# Reshaping a minibinder against a bacterial 3'-5' exoribonuclease

The target is a 3'-5' exoribonuclease from Enterobacterales, or possibly one domain of it.

Target sequence: MLVMNHVMLDIETLDVEKTAYILSVGAAFFVPETGEVGPGFYQVISLDHEQAGRTIAPSTVKWWMYQSSEAKNENFGGTKDLLDVLNEFVAFVLHNRNGRVKVWGNGKEFDCTIMHHALSQAGLECPWSFRDTLDVRTILALGESKGIFSHADKKFTGIRHTAFDDVLFQIALVSHIYMNLNKK

Starting binder, 67 residues: MTREELEQELEEQLEFAVLLSKLIRKQKKIAGGESRDQLEEALEVIPESAFEFLEDFIRKMKEAERQ

Backbone model:
């Protein structure tokens, strides 16, 4: 039986640096070899309070001004404070893991790094090792080189603008490539 | 896109800019190499969908005048 120990992580932010102001956090456990999706997590962070020490980039704000009304409504409508969301996220990972977790980001130097920084800033222990982070972009590049995946395929480039929708989409992409690479 | 849809989209854009303005006033740190002036400029952006609508709307108005 395959162990469910992979987590897809996607965050939405107002900056691209490790100190980025965080808007939302989406995550789900999954099995890359089968595409099975396990427990999920999705929280949107309240804008009522400063995220002290976190940064906003004008270029990222400008990018948000160009996004759809749906994406803006989803990512800017949160009701929970950052610290509460971080505690719930850690609890989510710890309660659902079976051994060591592998955490994926798109790219991992964005999602995993920013989340790790936010947890450390909050005095919370990160539930994964930096050695256990994996990058969606690396798998996509391998899939493309093998003819399994193409960036020109609109089905793979659509279309959701919430962190959780992106998690599910990224799981489908990764799992598609994993399954095709593992065919006997 | 209809005129009513354009008005709705522009109203939503304004409401979003107001929301961001309130958030920006609370948040003290800006990304390195950028400034608050750039942040204020970012809030003035009109969405691409609205630009595309305006171009199409103007074209349709010119065609209607010929009829």
């Amino acid at each position: 039986m395959l162990v469910m120990n992979h987590v897809m992580l996607d965050i939405e932010t107002l900056d691209v640096e490790k100190t980025a102001y965080i808007l939302s956090v989406g995550a789900a456990f999954f099995v890359p070899e089968t595409g099975e999706v396990g427990p999920g997590f999705y929280q949107v962070i309240s804008l009522d309070h400063e995220q002290a020490g976190r940064t906003i980039a004008p270029s990222t704000v400008k990018w948000w001004m160009y996004q759809s009304s749906e994406a803006k409504n989803e990512n800017f409508g949160g009701t929970k404070d950052l610290l509460d969301v971080l505690n719930e996220f850690v609890a989510f990972v710890l309660h659902n893991r079976n051994g060591r977790v592998k955490v994926w980001g798109n790219g991992k130097e964005f999602d995993c790094t920013i989340m790790h920084h936010a947890l450390s800033q909050a005095g919370l222990e990160c539930p994964w090792s930096f050695r256990d982070t994996l990058d969606v972009r690396t798998i996509l590049a391998l899939g493309e080189s093998k003819g399994i995946f193409s960036h020109a395929d609109k089905k793979f480039t659509g279309i959701r603008h919430t962190a959780f929708d992106d998690v599910l989409f990224q799981i489908a992409l990764v799992s598609h490539i994993y399954m095709n690479l593992n065919k006997k | 896109m209809t005129r009513e849809e354009l008005e709705q989209e522009l109203e939503e854009q304004l409401e979003f800019a107001v929301l961001l303005s309130k958030l920006i006033r609370k948040q003290k740190k800006i990304a390195g190499g950028e400034s608050r002036d750039q942040l204020e400029e970012a809030l003035e952006v009109i969405p691409e969908s609205a630009f595309e609508f305006l171009e199409d709307f103007i074209r349709k108005m010119k065609e209607a005048e010929r009829q």

The site on the target combines a helical surface, running from Pro58 to Phe76, with loops that include Tyr21 and the stretch from Leu47 to Ala57. The binder faces it with two helices. Each variant is built from the incumbent, the best design so far, and compared with it. Every structure and binding outcome here comes from prediction, and none has been measured.

## V18A

What does trimming Val18 in the binder's first helix to alanine do? Predicted affinity is higher, and V18A is carried forward. Neither side chain makes a lasting contact with the target. The binder's Ala42 newly touches the target's Pro58, but the contacts do not really explain the gain.

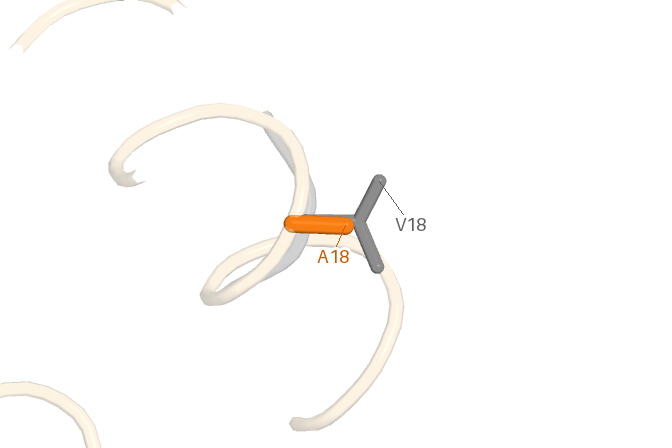
V18A, with the old side chain gray and the new one orange; target residues, blue in these close-ups, are too distant to appear. Each close-up shows one of several predicted models, with close polar atoms joined by dashes; a bond that most other predictions lack is treated as absent in the text.

## F16N

Can asparagine replace Phe16 in the same helix? Predicted binding is far weaker, so the incumbent stays. The phenyl ring sits among the target's Trp64, Met65, Lys72 and Phe76, whereas the asparagine variant cannot be docked with confidence. A small polar amide is probably a poor substitute in such greasy surroundings.

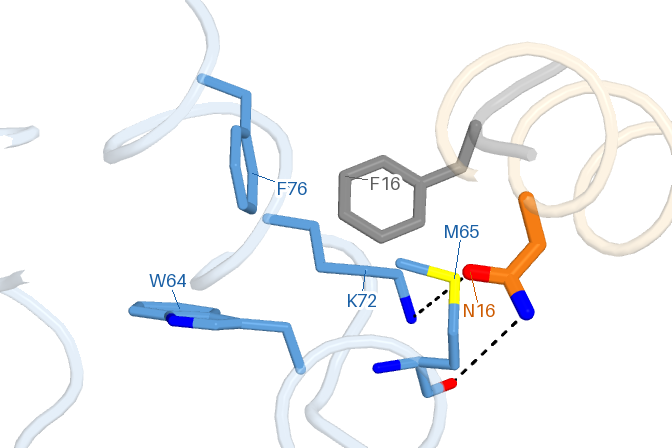
F16N beside the target's Trp64, Met65, Lys72 and Phe76.

## A42V, L43F and I46M

How do three hydrophobic swaps in the binder's second helix fare? Together they give much lower predicted affinity and are dropped. Ala42 touches the target's Pro58, Val61 and Lys62, but valine keeps only Pro58. The binder's Leu43 and Ile46 graze the target, while their replacements make no consistent contact. Extra bulk may stop the helix from seating closely, though no single change can be blamed.

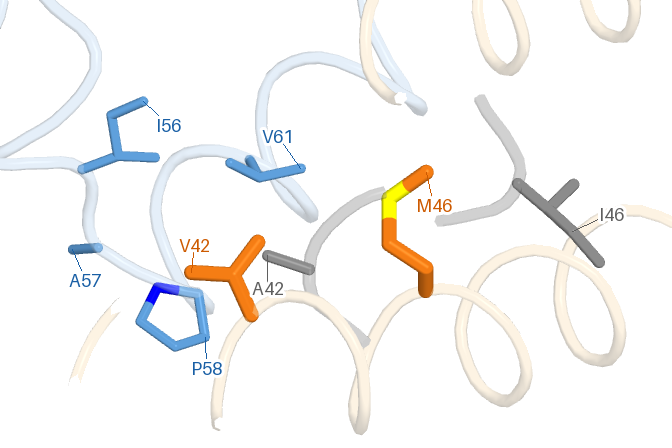
A42V and I46M with the target's Ile56, Ala57, Pro58 and Val61, the old binder laid onto the new pose.

## E34M

What if Glu34, early in the binder's second helix, becomes methionine? The variant is predicted to bind much more weakly and is set aside. Glutamate lies against the target's Pro58, while methionine meets Ile56. The binder's Ala31 loses its backbone hydrogen bond to that Ile56 and its contact with Ala57. The new hydrophobic contact seems to come at the cost of the neighboring loop's fit.

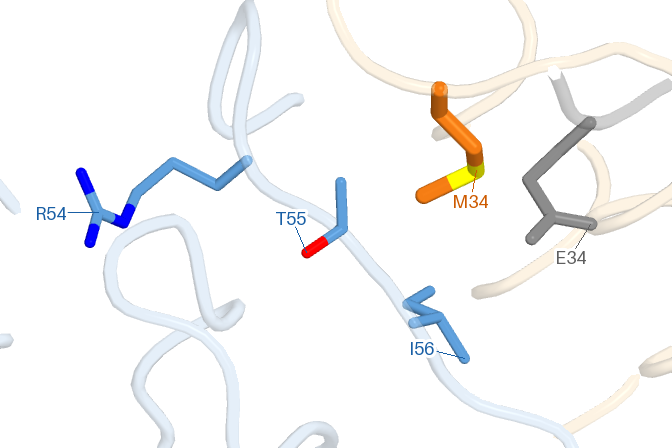
E34M near the target's Arg54, Thr55 and Ile56, the old binder laid onto the new pose.

## E12Y

How does tyrosine compare with Glu12 in the binder's first helix? Predicted binding is stronger, and E12Y joins the incumbent. Glutamate offers only a hydrogen bond to the target's Ser69. Tyrosine lies across Ser69, Lys72 and Asn73, hydrogen bonding to the Ser69 backbone and to Asn73.

A ring tipped with a hydroxyl suits this partly polar surface. However, the whole binder also moves, bringing its Leu20 against the target's Met65 and its Ile24 against Val61, so the gain need not be local.

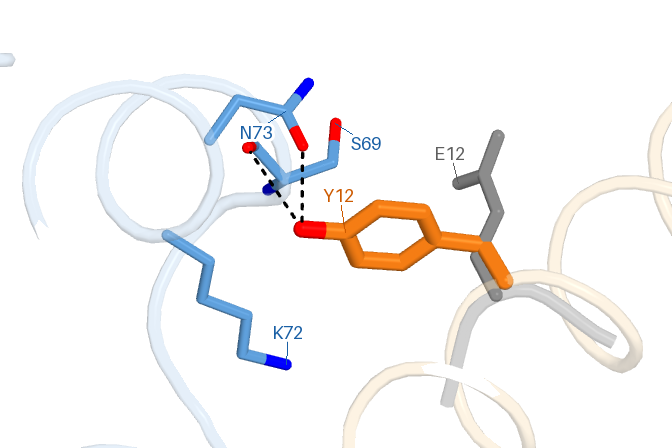
E12Y with the target's Ser69, Lys72 and Asn73.

## Q27W

What happens with tryptophan at Gln27, late in the binder's first helix? Predicted affinity is lower, and glutamine stays. It rests against the target's Tyr21 and Ile56 and hydrogen bonds to the backbone of Gln51 and Arg54. Tryptophan reaches further, to Leu14, Leu47 and Glu50, but trades those bonds for one to the Leu47 backbone. The binder's Leu19 and Leu20 also lose contacts, suggesting that the big ring disturbs the helix's fit.

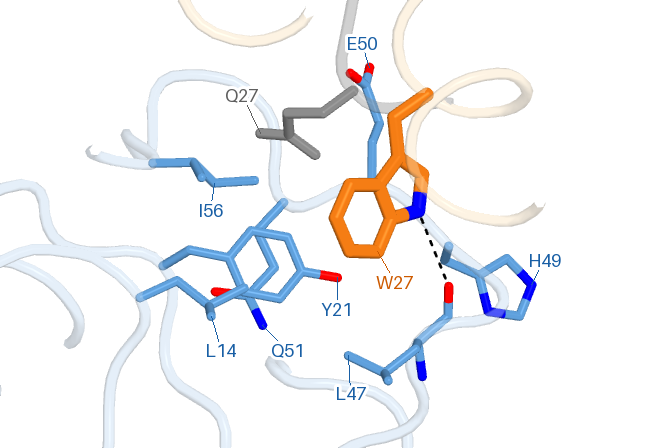
Q27W among the target's Leu14, Tyr21, Leu47, His49, Glu50, Gln51 and Ile56.

## L19M

Can methionine stand in for the binder's Leu19, midway along the first helix? Binding is predicted to be weaker, and the change is dropped. Both side chains touch the target's Leu47 and Phe76. The binder settles differently, though, losing the contacts of its Leu20 with the target's Met65 and its Ile24 with Val61. That repositioning may matter more than the local chemistry.

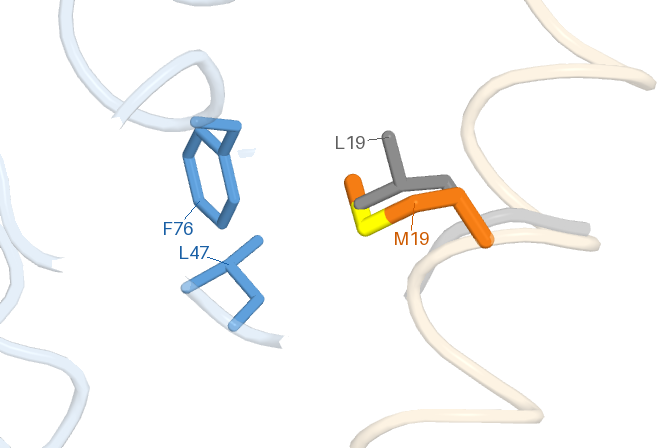
L19M beside the target's Leu47 and Phe76.

## L19A

What about alanine at the same position? Predicted affinity falls sharply, so the incumbent holds. The methyl group only brushes the target's Leu47 and misses Phe76. The binder moves again: its Tyr12 loses the hydrogen bond to the target's Ser69 backbone, and its Leu20 leaves Met65. The penalty could reflect this wider rearrangement as much as the lost leucine.

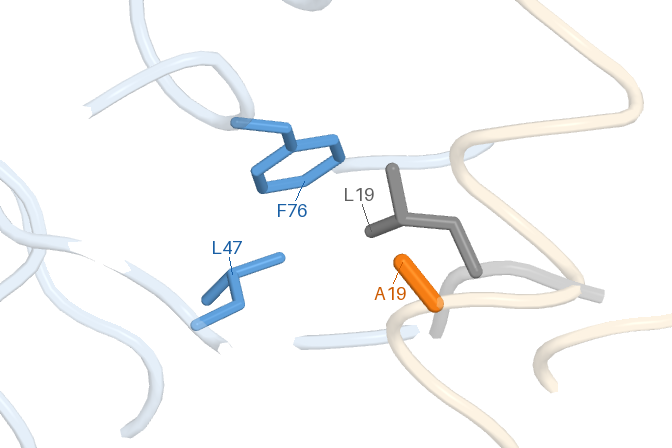
L19A beside the target's Leu47 and Phe76.

## K26R, Q27S and L39S

What comes of pairing two changes in the binder's first helix with a serine in the second? The combination has far weaker predicted binding and is discarded. Arg26 bonds to the backbone of the target's Leu47, where lysine bonds to that of Asp48. Ser27 lacks glutamine's backbone hydrogen bonds, and Ser39 gives up leucine's contact with the target's Ile56. The shorter side chains plausibly loosen the hold on this loop, but their effects cannot be separated.

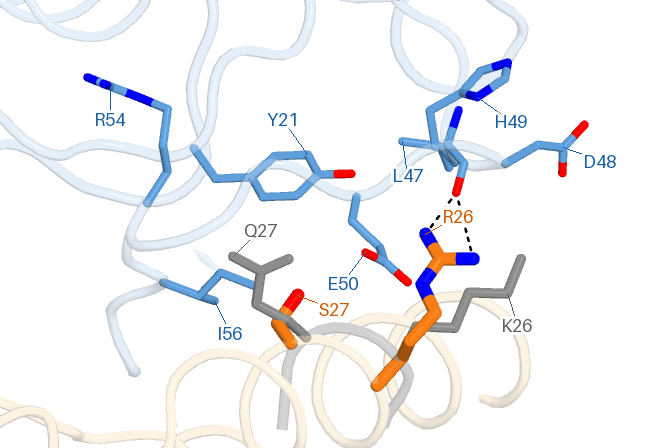
Q27S and K26R with the target's Tyr21, Leu47, Asp48, His49, Glu50, Arg54 and Ile56.

## S35L, A42V and E52Y

How does the binder respond to these larger side chains along its second helix? Predicted affinity is much lower, and none is kept. Leu35, like serine, only skims the target's loop around Thr55. Val42 adds the target's Val61 to its Pro58 contact, while Tyr52 replaces glutamate's hydrogen bond to the target's Tyr66 with packing. Crowding or the lost bond could be responsible. A42V has now appeared in two unfavorable combinations, but never alone.

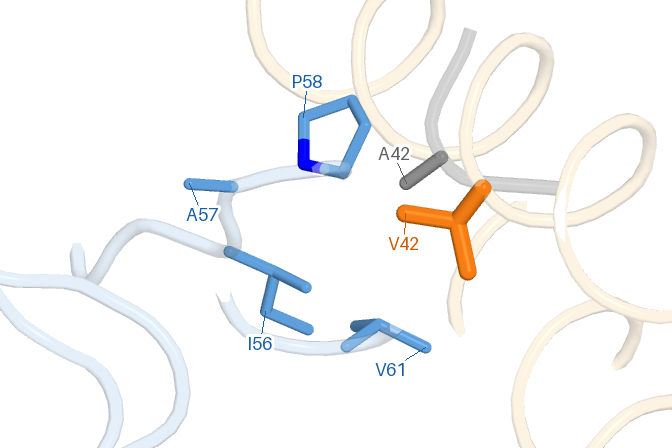
A42V near the target's Ile56, Ala57, Pro58 and Val61.

## F16L

Can leucine do the job of the binder's Phe16? Predicted binding weakens greatly, and phenylalanine stays. Leucine keeps the target's Phe76 but loses Trp64, Met65 and Lys72. The binder is displaced, with its Tyr12 pulling away from the target's Ser69 and Lys72. Taken with F16N, this suggests that the site needs the breadth of an aromatic ring as well as hydrophobicity.

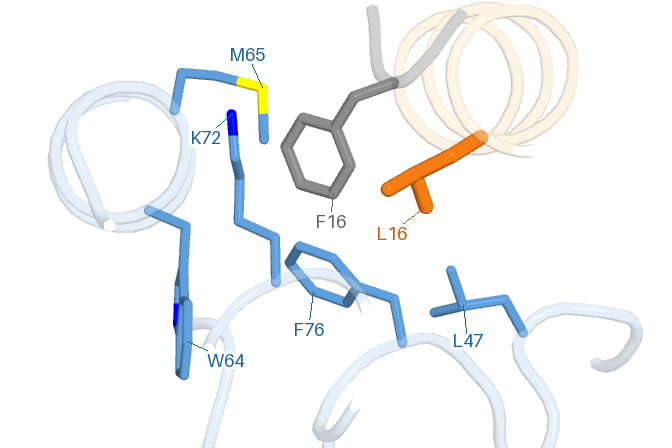
F16L with the target's Leu47, Trp64, Met65, Lys72 and Phe76.

## L19E, S35N and S49V

What happens when a glutamate in the binder's first helix arrives with two changes in the second? Predicted affinity is higher, and all three enter the incumbent. Glu19 gives up leucine's contacts with the target's Leu47 and Phe76, and Asn35 only grazes the loop from Gly53 to Thr55. Val49 keeps serine's contacts with the target's Met65 and Tyr66 and adds Lys62. The binder's Gln38 also gains a hydrogen bond to the target's Ile56 backbone.

Valine plausibly suits that largely nonpolar patch, although no variant isolates it. Despite the earlier results, leucine at position 19 is dispensable in this combination.

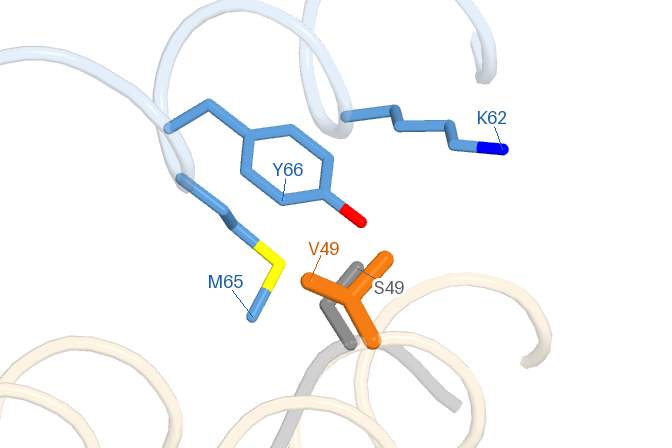
S49V against the target's Lys62, Met65 and Tyr66.

## A42Y

What does tyrosine do in place of the binder's Ala42? The prediction is for much weaker binding, so alanine remains. Tyrosine extends from the target's Pro58 to Val61 and Lys62, hydrogen bonding to the Lys62 backbone. Meanwhile, the binder's Leu20, Ile24 and Gln27 lose the target's Phe76, Ile56 and Gln51, respectively. The ring may act as a wedge, making local contacts while unseating the other helix.

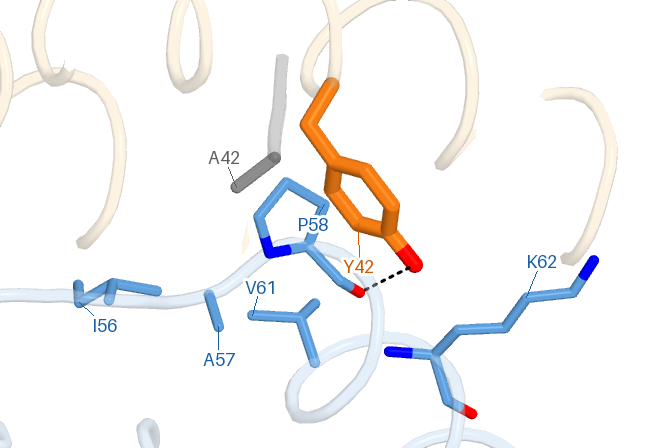
A42Y with the target's Ile56, Ala57, Pro58, Val61 and Lys62.

## Q38L

How does leucine compare with Gln38 in the binder's second helix? Predicted affinity is about the same, and the incumbent is retained. Leucine still touches the target's Pro58 but loses Ile56, including the backbone hydrogen bond. That bond appears to add little overall, perhaps because an amide must shed water to form it.

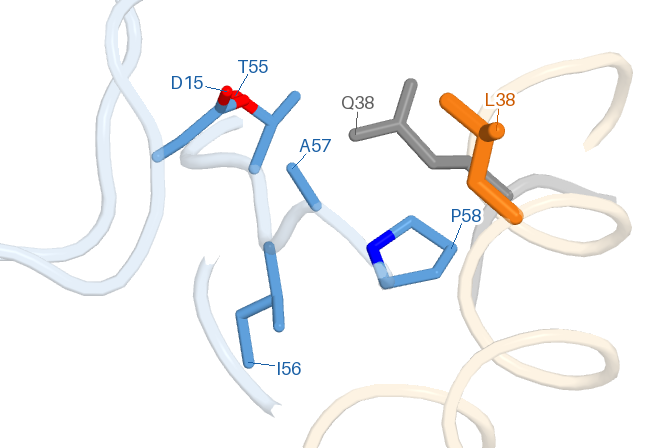
Q38L near the target's Asp15, Thr55, Ile56, Ala57 and Pro58.

## Y12D

What if the binder's Tyr12 becomes aspartate? Predicted binding is essentially unchanged, and tyrosine stays. Aspartate merely brushes the target's Ser69, giving up the ring's packing and hydrogen bonds, while the binder's Phe16 regains the target's Trp64. That may compensate, or the changes adopted since E12Y may have made the tyrosine less important.

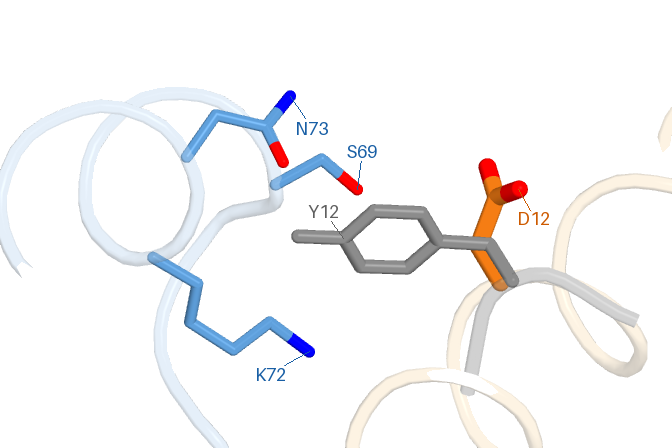
Y12D with the target's Ser69, Lys72 and Asn73.

## Y12E, Q38L and A42S

What results from restoring the binder's Glu12 alongside Leu38 and Ser42? Predicted affinity holds roughly level, so the incumbent stands. Glu12 hydrogen bonds to the target's Ser69, Leu38 keeps only Pro58, and Ser42 lightly skims Pro58 and its neighbors. The binder's Phe16 again picks up the target's Trp64. Serine seems small enough for position 42, at least in this company.

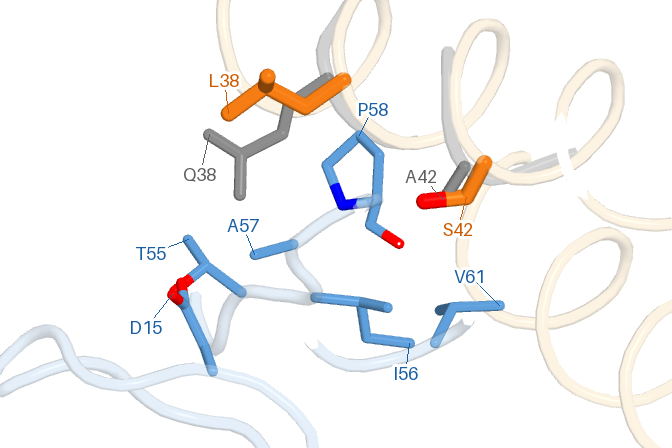
Q38L and A42S with the target's Asp15, Thr55, Ile56, Ala57, Pro58 and Val61.

## What this target wants from a binder

The best design carries E12Y, V18A, L19E, S35N and S49V. Its modelled interface is confident, and its predicted binding is far stronger than that of the starting binder.

Final sequence: MTREELEQELEYQLEFAAELSKLIRKQKKIAGGENRDQLEEALEVIPEVAFEFLEDFIRKMKEAERQ

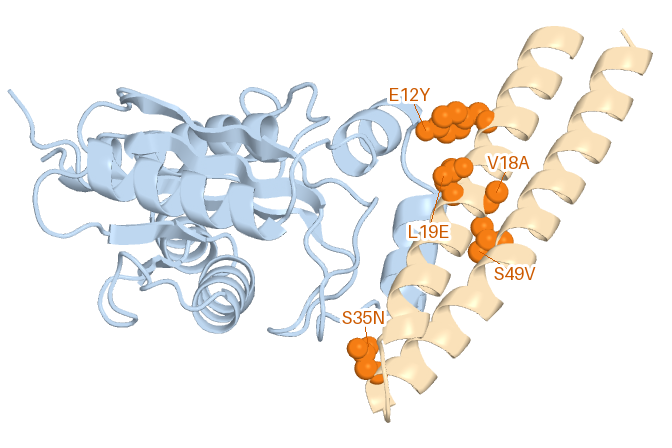
The final complex, with the target pale blue, the binder pale orange and side chains that differ from the start as orange spheres.

On the binder's first helix, the predictions favor phenylalanine at 16, against the target's Met65, Lys72 and Phe76, and glutamine at 27, where an amide can reach the backbone of the target's Gln51 and Arg54. The binder's Leu20, Leu23 and Ile24 supply hydrophobic packing between them, though they are never varied.

On the second helix, the predictions favor a small residue at 42, facing the target's Pro58. The binder's Val45, Ile46, Val49 and Phe53 cover the target's helical surface through Tyr66, to which the binder's Glu52 hydrogen bonds. Support for Val49, Glu19 and Asn35 applies only to the trio. Positions 12 and 38 look tolerant in the final design, and alanine is preferred to valine at 18 for reasons the contacts leave open.

The predictions argue against smaller side chains at 16, bulky rings at 27 or 42, methionine at 34, and lone swaps of Leu19 to methionine or alanine. Extra contacts at one position are a poor guide when the rest of the binder has to give up its fit to make them.